# Shaping a minibinder against a glyoxalase

A tryptophan, with its broad aromatic face and a ring NH ready to donate a hydrogen bond, sits in a strand of this glyoxalase from Hyphomicrobiales. The surface around it is the site for an 82-residue minibinder. Every structure and outcome here reflects a computer model's view of the interface, with nothing measured in a lab.

The target, possibly one domain of a larger protein: MHLDHVNIHAYDLTAARNFLMGLLGVKVGWRPSFGVPGDWLYLDSRAVIHTWLKTGERGLGWVDHIAFGPCGDPDKKRGESQRQGYTFTEAGLIDTNITQFFVYGPEGMKIELQCERTIDHAR

The starting binder: NLLERFRPRPSVRITVFDKSGRQLVVVEEKKEEITVDDVIGMMDSAAVAALKKGATRAEISRLFEENLERIYQEGTVTLRLR

Predicted structure:
């Protein structure tokens, strides 16, 4: 498991981009159109910071969520999250090898986990 | 314009199929109120997942360009790479 990327809201995308490029040496690269201005900022070949224009009140912070992956077996992660009593959502069908969990923590924390399993032969 | 028509809702689900019709990725969020910022984050996550599954940048760009209105307007949307 490793940190995949950080998602950031910004009111001033240019100021955010220039700061991050100057401080971290990241570079603007390819990004799909999501219908809102934003950047994918690359360190080497990896888009480690994703930004988009803030569209409303966000409460206390500029970070939308932090994503990690690969996170291992999704069934195991689900069982752990249920046992711990976490508030979470998940997406994925049983015949896909990627399941995403959005786990909500204290103080508005939002963590994305990208779990991956080997596709089972008997379904 | 799309953003002006967005209505907060309790659930959004984005499903992406590859060219052969196999389900490639599903992103779903349910909470008291899904916002437009949540939907942007879900598209972002779907793009990351599709890349990891071997979708090309061109396929992903086309997918979103052709379906932005549906993604923002519908609570459940099914998309297919072409």
């Amino acid at each position: 498991m490793h940190l995949d990327h950080v998602n950031i809201h910004a009111y001033d995308l240019t100021a955010a981009r220039n700061f991050l490029m100057g401080l971290l040496g990241v570079k603007v690269g390819w990004r799909p159109s999501f219908g809102v201005p934003g950047d994918w900022l690359y360190l080497d070949s990896r888009a480690v910071i994703h930004t988009w224009l803030k569209t409303g009140e966000r409460g206390l912070g500029w970070v939308d969520h932090i994503a990690f992956g690969p996170c291992g077996d999704p069934d195991k992660k689900r069982g752990e999250s249920q046992r711990q009593g976490y508030t979470f959502t998940e997406a994925g069908l049983i015949d896909t090898n990627i399941t995403q969990f959005f786990v909500y923590g204290p103080e508005g924390m939002k963590i994305e986990l990208q779990c991956e399993r080997t596709i089972d032969h008997a379904r | 314009n799309l953003l002006e028509r967005f209505r907060p809702r309790p659930s959004v689900r984005i499903t992406v199929f590859d060219k052969s019709g196999r389900q490639l990725v599903v992103v779903e969020e349910k909470k008291e109120e899904i916002t437009v910022d949540d939907v942007i984050g879900m598209m972002d996550s779907a793009a990351v997942a599709a890349l990891k599954k071997g979708a090309t940048r061109a396929e992903i760009s086309r997918l979103f360009e052709e379906n932005l209105e549906r993604i923002y307007q519908e609570g459940t949307v099914t998309l297919r790479l072409r």

That tryptophan is the target's W40. The binder's first helix lies against it and target H50 and W52, while its second helix meets a target loop carrying W30, P32 and F34. A binder strand reaches target Y104. Each trial makes several substitutions in the baseline, the best design so far.

## E to Q at position 29, D to F at 38, G to Y at 41

How do these substitutions affect recognition of the target? Predicted recognition suffers badly, and the baseline stays.

The variant has no reliable pose. In the baseline, the binder's strand residue E29 hydrogen-bonds to target Y104, while D38 and G41 in the first helix graze target K110 and W52. Removing acids near a lysine could hurt, as could crowding the helix with rings.

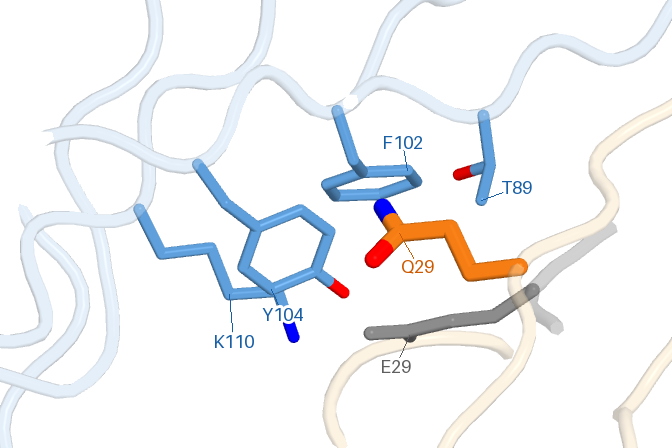
E to Q at position 29, overlaid on the earlier pose near target T89, F102, Y104 and K110, with the old side chain gray, the new one orange and the target's residues blue. Here and below, any dashes link polar atoms that lie close in one sampled model; only those that persist from model to model count as bonds in the text.

## S to A at position 45, K to Q at 53

Might this variant be expected to bind more poorly? No, it should bind better, and it becomes the baseline.

Both positions lie in the first helix. Binder S45 only brushes target Q100, F102 and E112, whereas alanine packs against F102. Position 53 moves from target I98 to T96, and binder D37 loses contact with target H9. Alanine favors helices and suits an aromatic neighbor, which may help, though either substitution could be responsible.

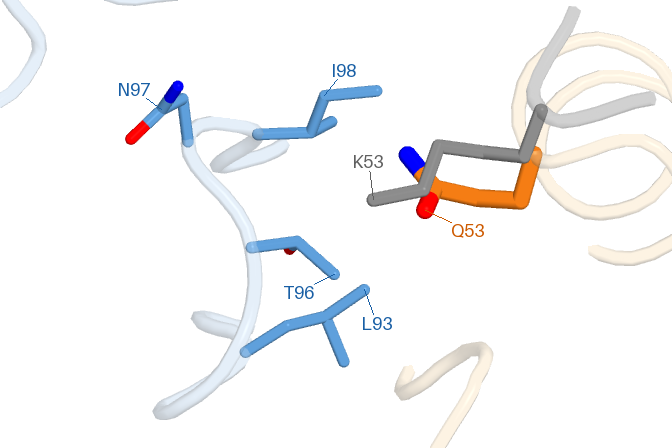
K to Q at position 53, beside target L93, T96, N97 and I98.

## A to P at position 47, A to Y at 49, Y to L at 72

Is this variant predicted to bind more tightly than the baseline? No, far less tightly.

No dependable pose emerges. Binder A47 normally nestles against target F34 and W40, and proline there probably distorts the first helix. Tyrosine adds bulk at 49, near target Q100, and leucine at 72 lacks the hydroxyl that bonds to the target's F34 backbone.

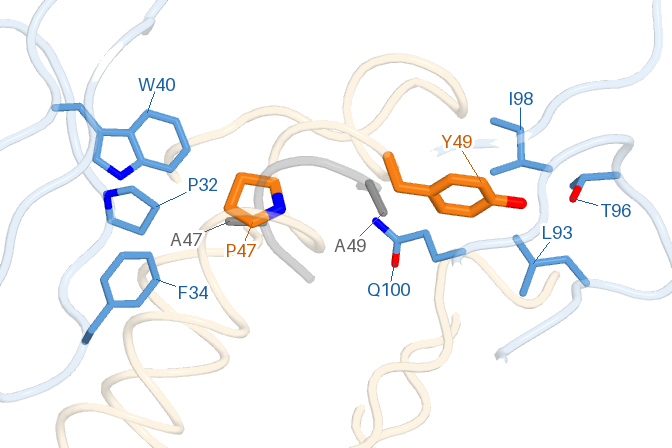
A to Y at position 49 and A to P at 47, overlaid on the earlier pose near target F34, W40, I98 and Q100.

## V to N at position 27, K to E at 52, L to P at 68

How does this trio change predicted affinity? It probably lowers it sharply.

The model cannot place this binder with confidence. Binder K52 forms a salt bridge with target D4 and a hydrogen bond with Q114, so glutamate could turn attraction into repulsion. Proline may disrupt the second helix where L68 covers target F34 and G35. Binder V27 makes only glancing contact.

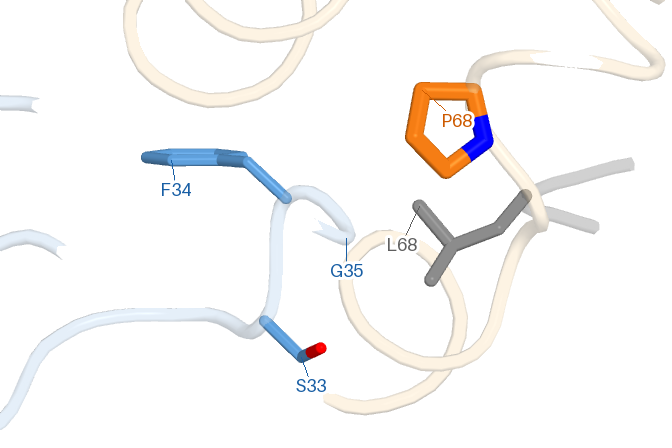
L to P at position 68, overlaid on the earlier pose near target S33, F34 and G35.

## E to I at position 29, I to V at 40, Q to L at 53

What happens to recognition here? It is predicted to be much poorer.

Again the pose is uncertain. In the current baseline, binder E29 both bonds to target Y104 and pairs with K110, neither of which isoleucine can do. Valine shortens the side chain resting on target V36 and W52, and leucine removes a polar group beside target T96.

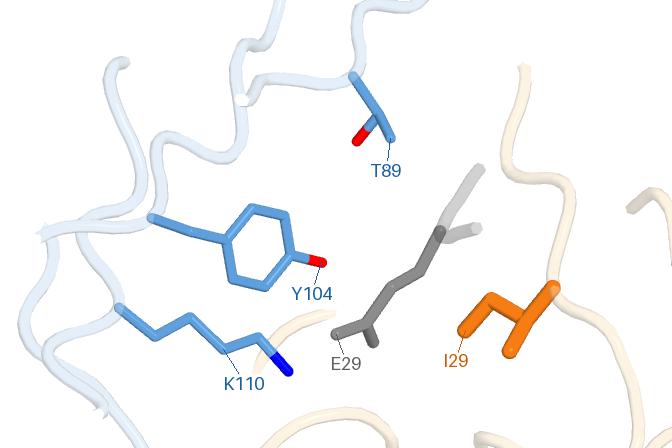
E to I at position 29, overlaid on the earlier pose near target T89, Y104 and K110.

## D to N at position 38, I to T at 40

Should we expect weaker binding from this pair? Yes, much weaker.

Neutral asparagine gives up binder D38's salt bridge with target K110. Threonine, smaller and more polar than isoleucine, keeps target W52 but loses V36. Binder D37 and D44 gain some packing yet lose hydrogen bonds to target W52 and N7, respectively, suggesting that modest changes can unsettle neighbors along the helix.

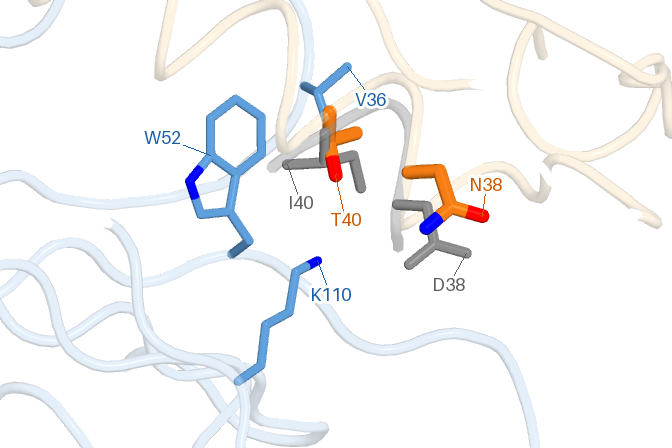
I to T at position 40 and D to N at 38, with target V36, W52 and K110.

## D to G at position 37, A to S at 47, R to E at 57

Does the model expect a tighter complex than the baseline's? No, a far looser one.

Glycine erases binder D37's hydrogen bond to target W52 and salt bridge with K54. Serine at 47 keeps target W40 but loses F34, while position 57 stays against target W30. The salt bridges to target K110 and the bond to N7 also vanish, so lost polar anchoring is a plausible cause.

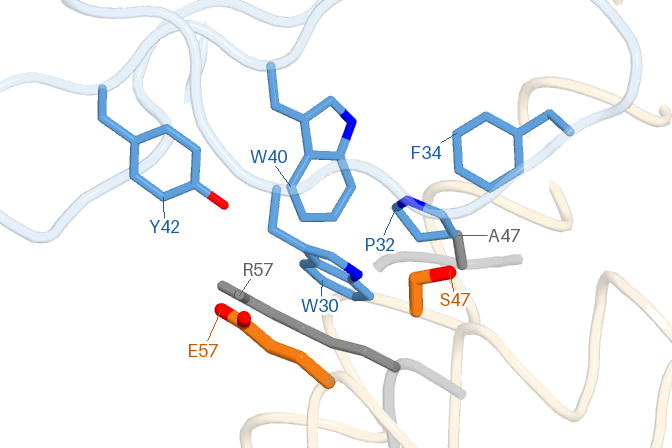
A to S at position 47 and R to E at 57, with target W30, P32, F34, W40 and Y42.

## E to N at position 29, S to L at 61

Where does this pair take affinity? Steeply down, by the prediction.

Shorter and uncharged, asparagine at 29 holds on to neither target Y104 nor K110. In the second helix, leucine trades serine's hydrogen bond to target W30 for packing on P32. The binder shifts, and its D38 loses target K110. The new nonpolar contact seems too little compensation.

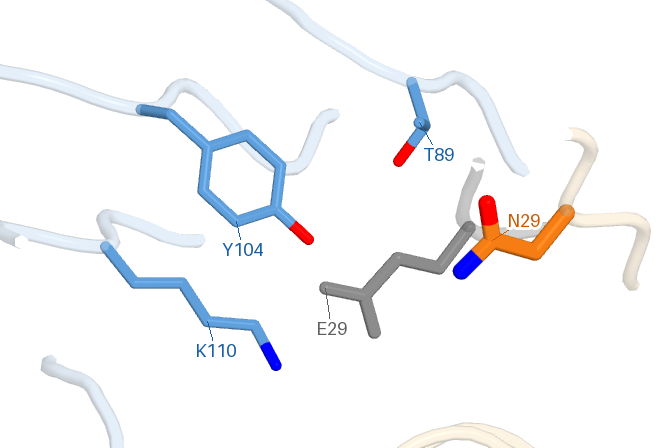
E to N at position 29, with target T89, Y104 and K110.

## M to S at position 42, L to F at 68

How well is this variant predicted to recognize the target? Far less well than the baseline.

It has no trustworthy pose to inspect. Serine removes most of the first-helix side chain that lies against target F102, and phenylalanine may fit awkwardly where leucine meets target F34 and G35. Either could also disturb the binder's own fold.

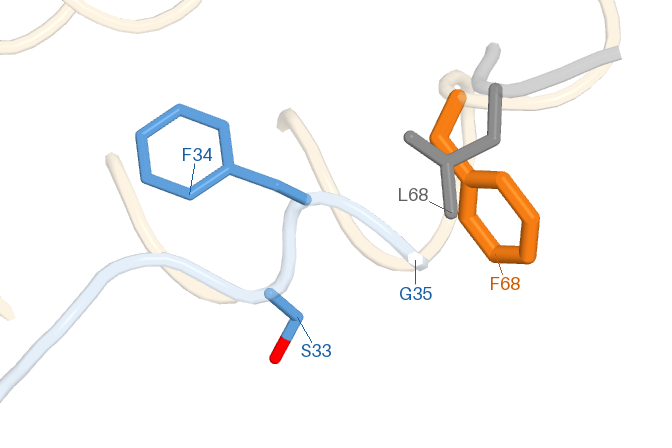
L to F at position 68, with target S33, F34 and G35.

## I to V at position 34, A to L at 50, R to E at 57

Is poorer binding expected from these substitutions? No, binding should improve, and this becomes the baseline.

The contacts do not explain the gain. Binder positions 34, in a loop, and 50, in the first helix, have no steady target partner before or after, and glutamate at 57 rests on target W30 as arginine does. The benefit might lie within the binder. Glutamate at 57 also appears in an earlier losing variant, so it guarantees nothing.

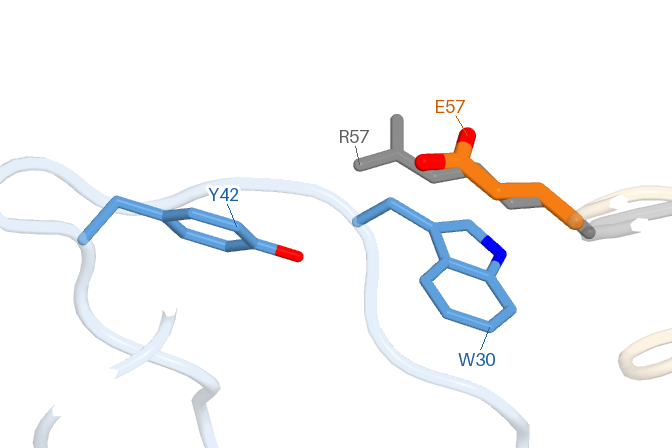
R to E at position 57, with target W30 and Y42.

## I to F at position 40, E to R at 57

Should this variant hold the target more tightly than the baseline? No, its predicted grip is much weaker.

Phenylalanine still touches target V36 and W52, and the restored arginine still touches W30. However, binder D37 loses its hydrogen bond to target W52. The larger ring may nudge that pairing apart, although the reversal at 57 could contribute.

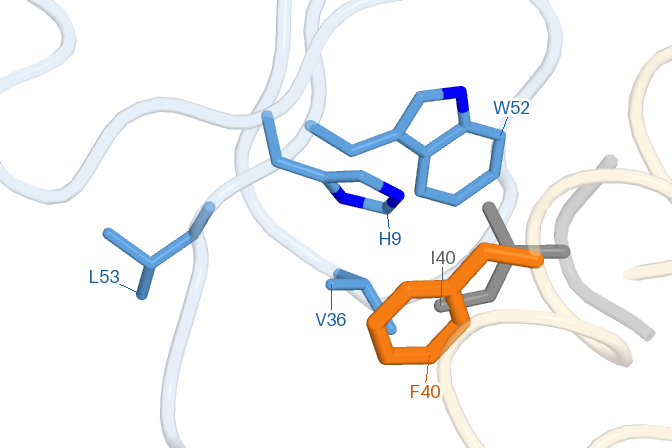
I to F at position 40, with target H9, V36, W52 and L53.

## V to A at position 26, V to A at 48

What does trimming these valines do to affinity? It probably reduces it greatly.

The binder's strand lets go of target L93 at position 26, and its first helix now only skims target W40 at 48. Binder L68 also slips off target G35. Alanine appears too small to fill one or both of these nonpolar contacts.

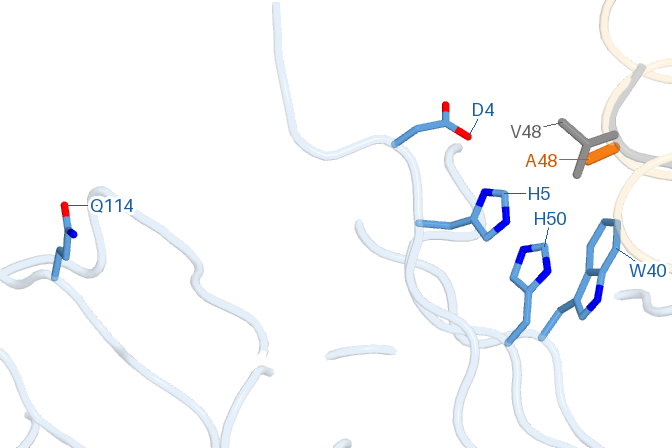
V to A at position 48, with target D4, H5, W40, H50 and Q114.

## Q to N at position 23, D to Y at 44

How does recognition respond to this pair? In the model, it deteriorates sharply.

Binder D44 hydrogen-bonds to target N7, W40 and H50. Tyrosine keeps the packing but swaps those bonds for one to target Q114. The pose shifts, gaining contacts at target P32 and S33 while binder D37 loses target W52 and K54. Loop position 23 loses only faint contacts, so a compact carboxylate at 44 is probably what is missed.

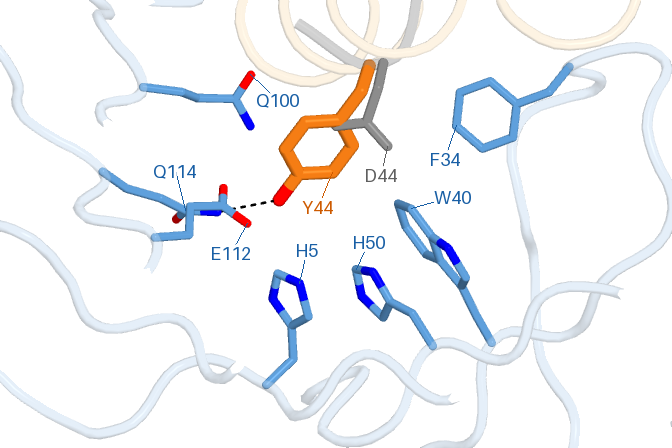
D to Y at position 44, with the old binder overlaid on the new pose near target F34, W40, H50 and Q114.

## K to L at position 31, D to I at 37

Might this variant bind more poorly? Yes, much poorer binding is expected.

Leucine in the binder's loop still lies against target Y104 but cannot hydrogen-bond to it as lysine does. Isoleucine at 37 forfeits the bond to target W52 and the salt bridge with K54. As with glycine there, the likely problem is leaving polar partners unanswered.

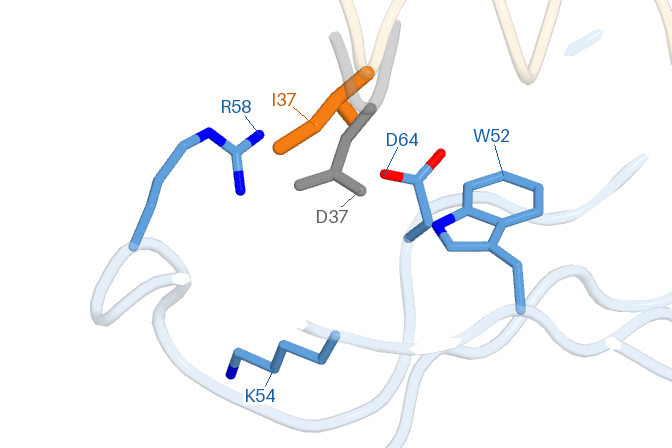
D to I at position 37, with target W52, K54, R58 and D64.

## R to M at position 22, A to M at 49

Is binding predicted to be tighter than the baseline's? No, about as tight, so the baseline stays.

Binder loop position 22 has no steady target contact with either residue. Methionine at 49 keeps target Q100 and extends to Q114. There seems to be room for a flexible chain, but the added contact brings no evident gain.

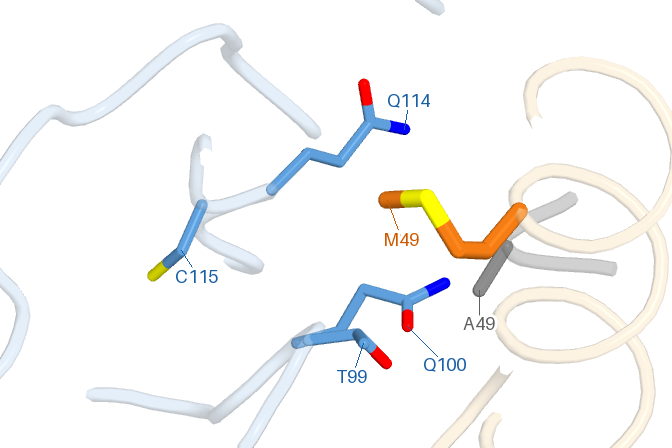
A to M at position 49, with target T99, Q100, Q114 and C115.

## Q to N at position 23, E to R at 29, L to R at 51

How do these substitutions alter affinity? A large drop is predicted.

Arginine at 29 puts positive charge near target K110 and loses both that salt bridge and the bond to target Y104. Arginine at 51 keeps target W30 and bonds to Y42, but abandons W40. Position 23 stays marginal, and binder D37's bond to target W52 breaks. Charge reversal and lost packing are both plausible causes.

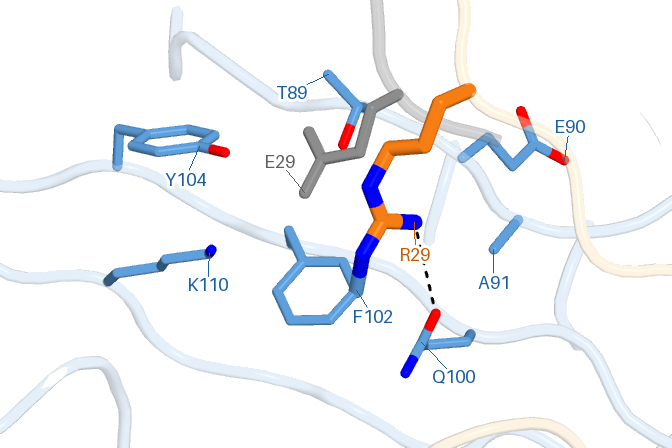
E to R at position 29, with target T89, F102, Y104 and K110.

## R to V at position 13, E to H at 29, I to F at 40

What becomes of recognition with this trio? It is expected to suffer greatly.

Histidine at 29 touches target T89 and F102 but loses Y104 and K110, while position 13 has no steady partner. With phenylalanine at 40, binder D37 again loses its bond to target W52, and D44 loses its bond to target W40. Fresh packing on target L93 and I94 apparently cannot make up for this.

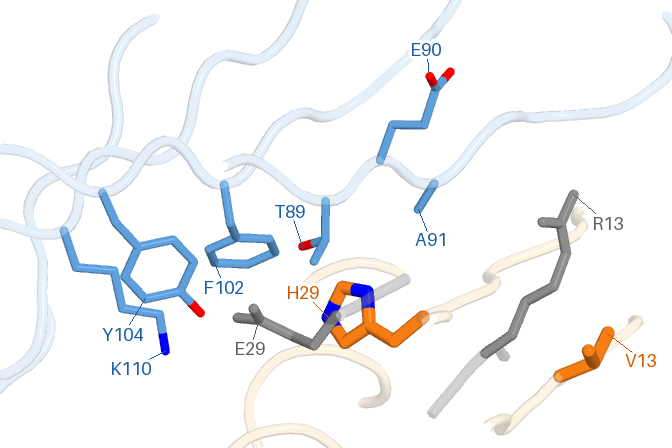
E to H at position 29 and R to V at 13, with target T89, F102, Y104 and K110.

## The resulting design

The best design carries S to A at position 45 and K to Q at 53, plus I to V at 34, A to L at 50 and R to E at 57. It is predicted to bind far better than the start, with a confidently modelled interface.

Its sequence: NLLERFRPRPSVRITVFDKSGRQLVVVEEKKEEVTVDDVIGMMDAAAVALLKQGATEAEISRLFEENLERIYQEGTVTLRLR

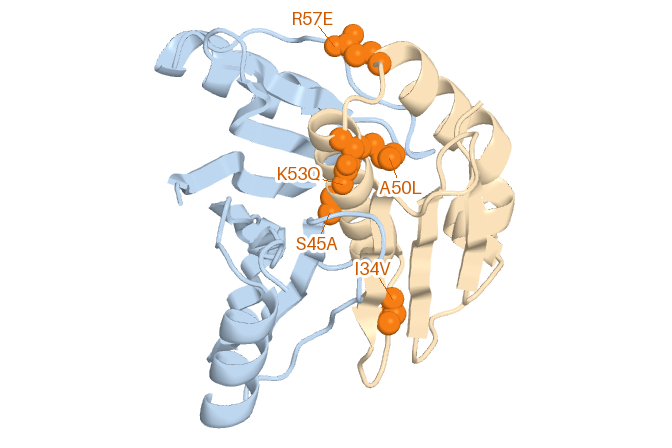
The final complex, with the target pale blue, the binder pale orange and side chains that differ from the start as orange spheres.

## What this target wants

Because substitutions come in groups, these preferences are inferences. The predictions favor acidic anchors on the binder: D44 for target N7, W40 and H50, D37 for W52 and K54, and E29 and D38 for K110. Binder E29 and K31 also bond to target Y104, and K52 answers target D4.

Around those anchors, they favor well-fitted nonpolar side chains. Binder I40 meets target V36 and W52, while A47, V48 and L51 cover target W40 and V26 reaches target L93. Binder M43, I60, F64 and L68 line the target's W30 to G35 loop, with hydrogen bonds from the hydroxyls of S61 and Y72.

The predictions argue against removing or reversing the anchoring charges, putting proline in the helices, and shrinking or enlarging the residue at binder position 40. Extra contacts elsewhere do not appear to repay the loss of a well-placed polar interaction.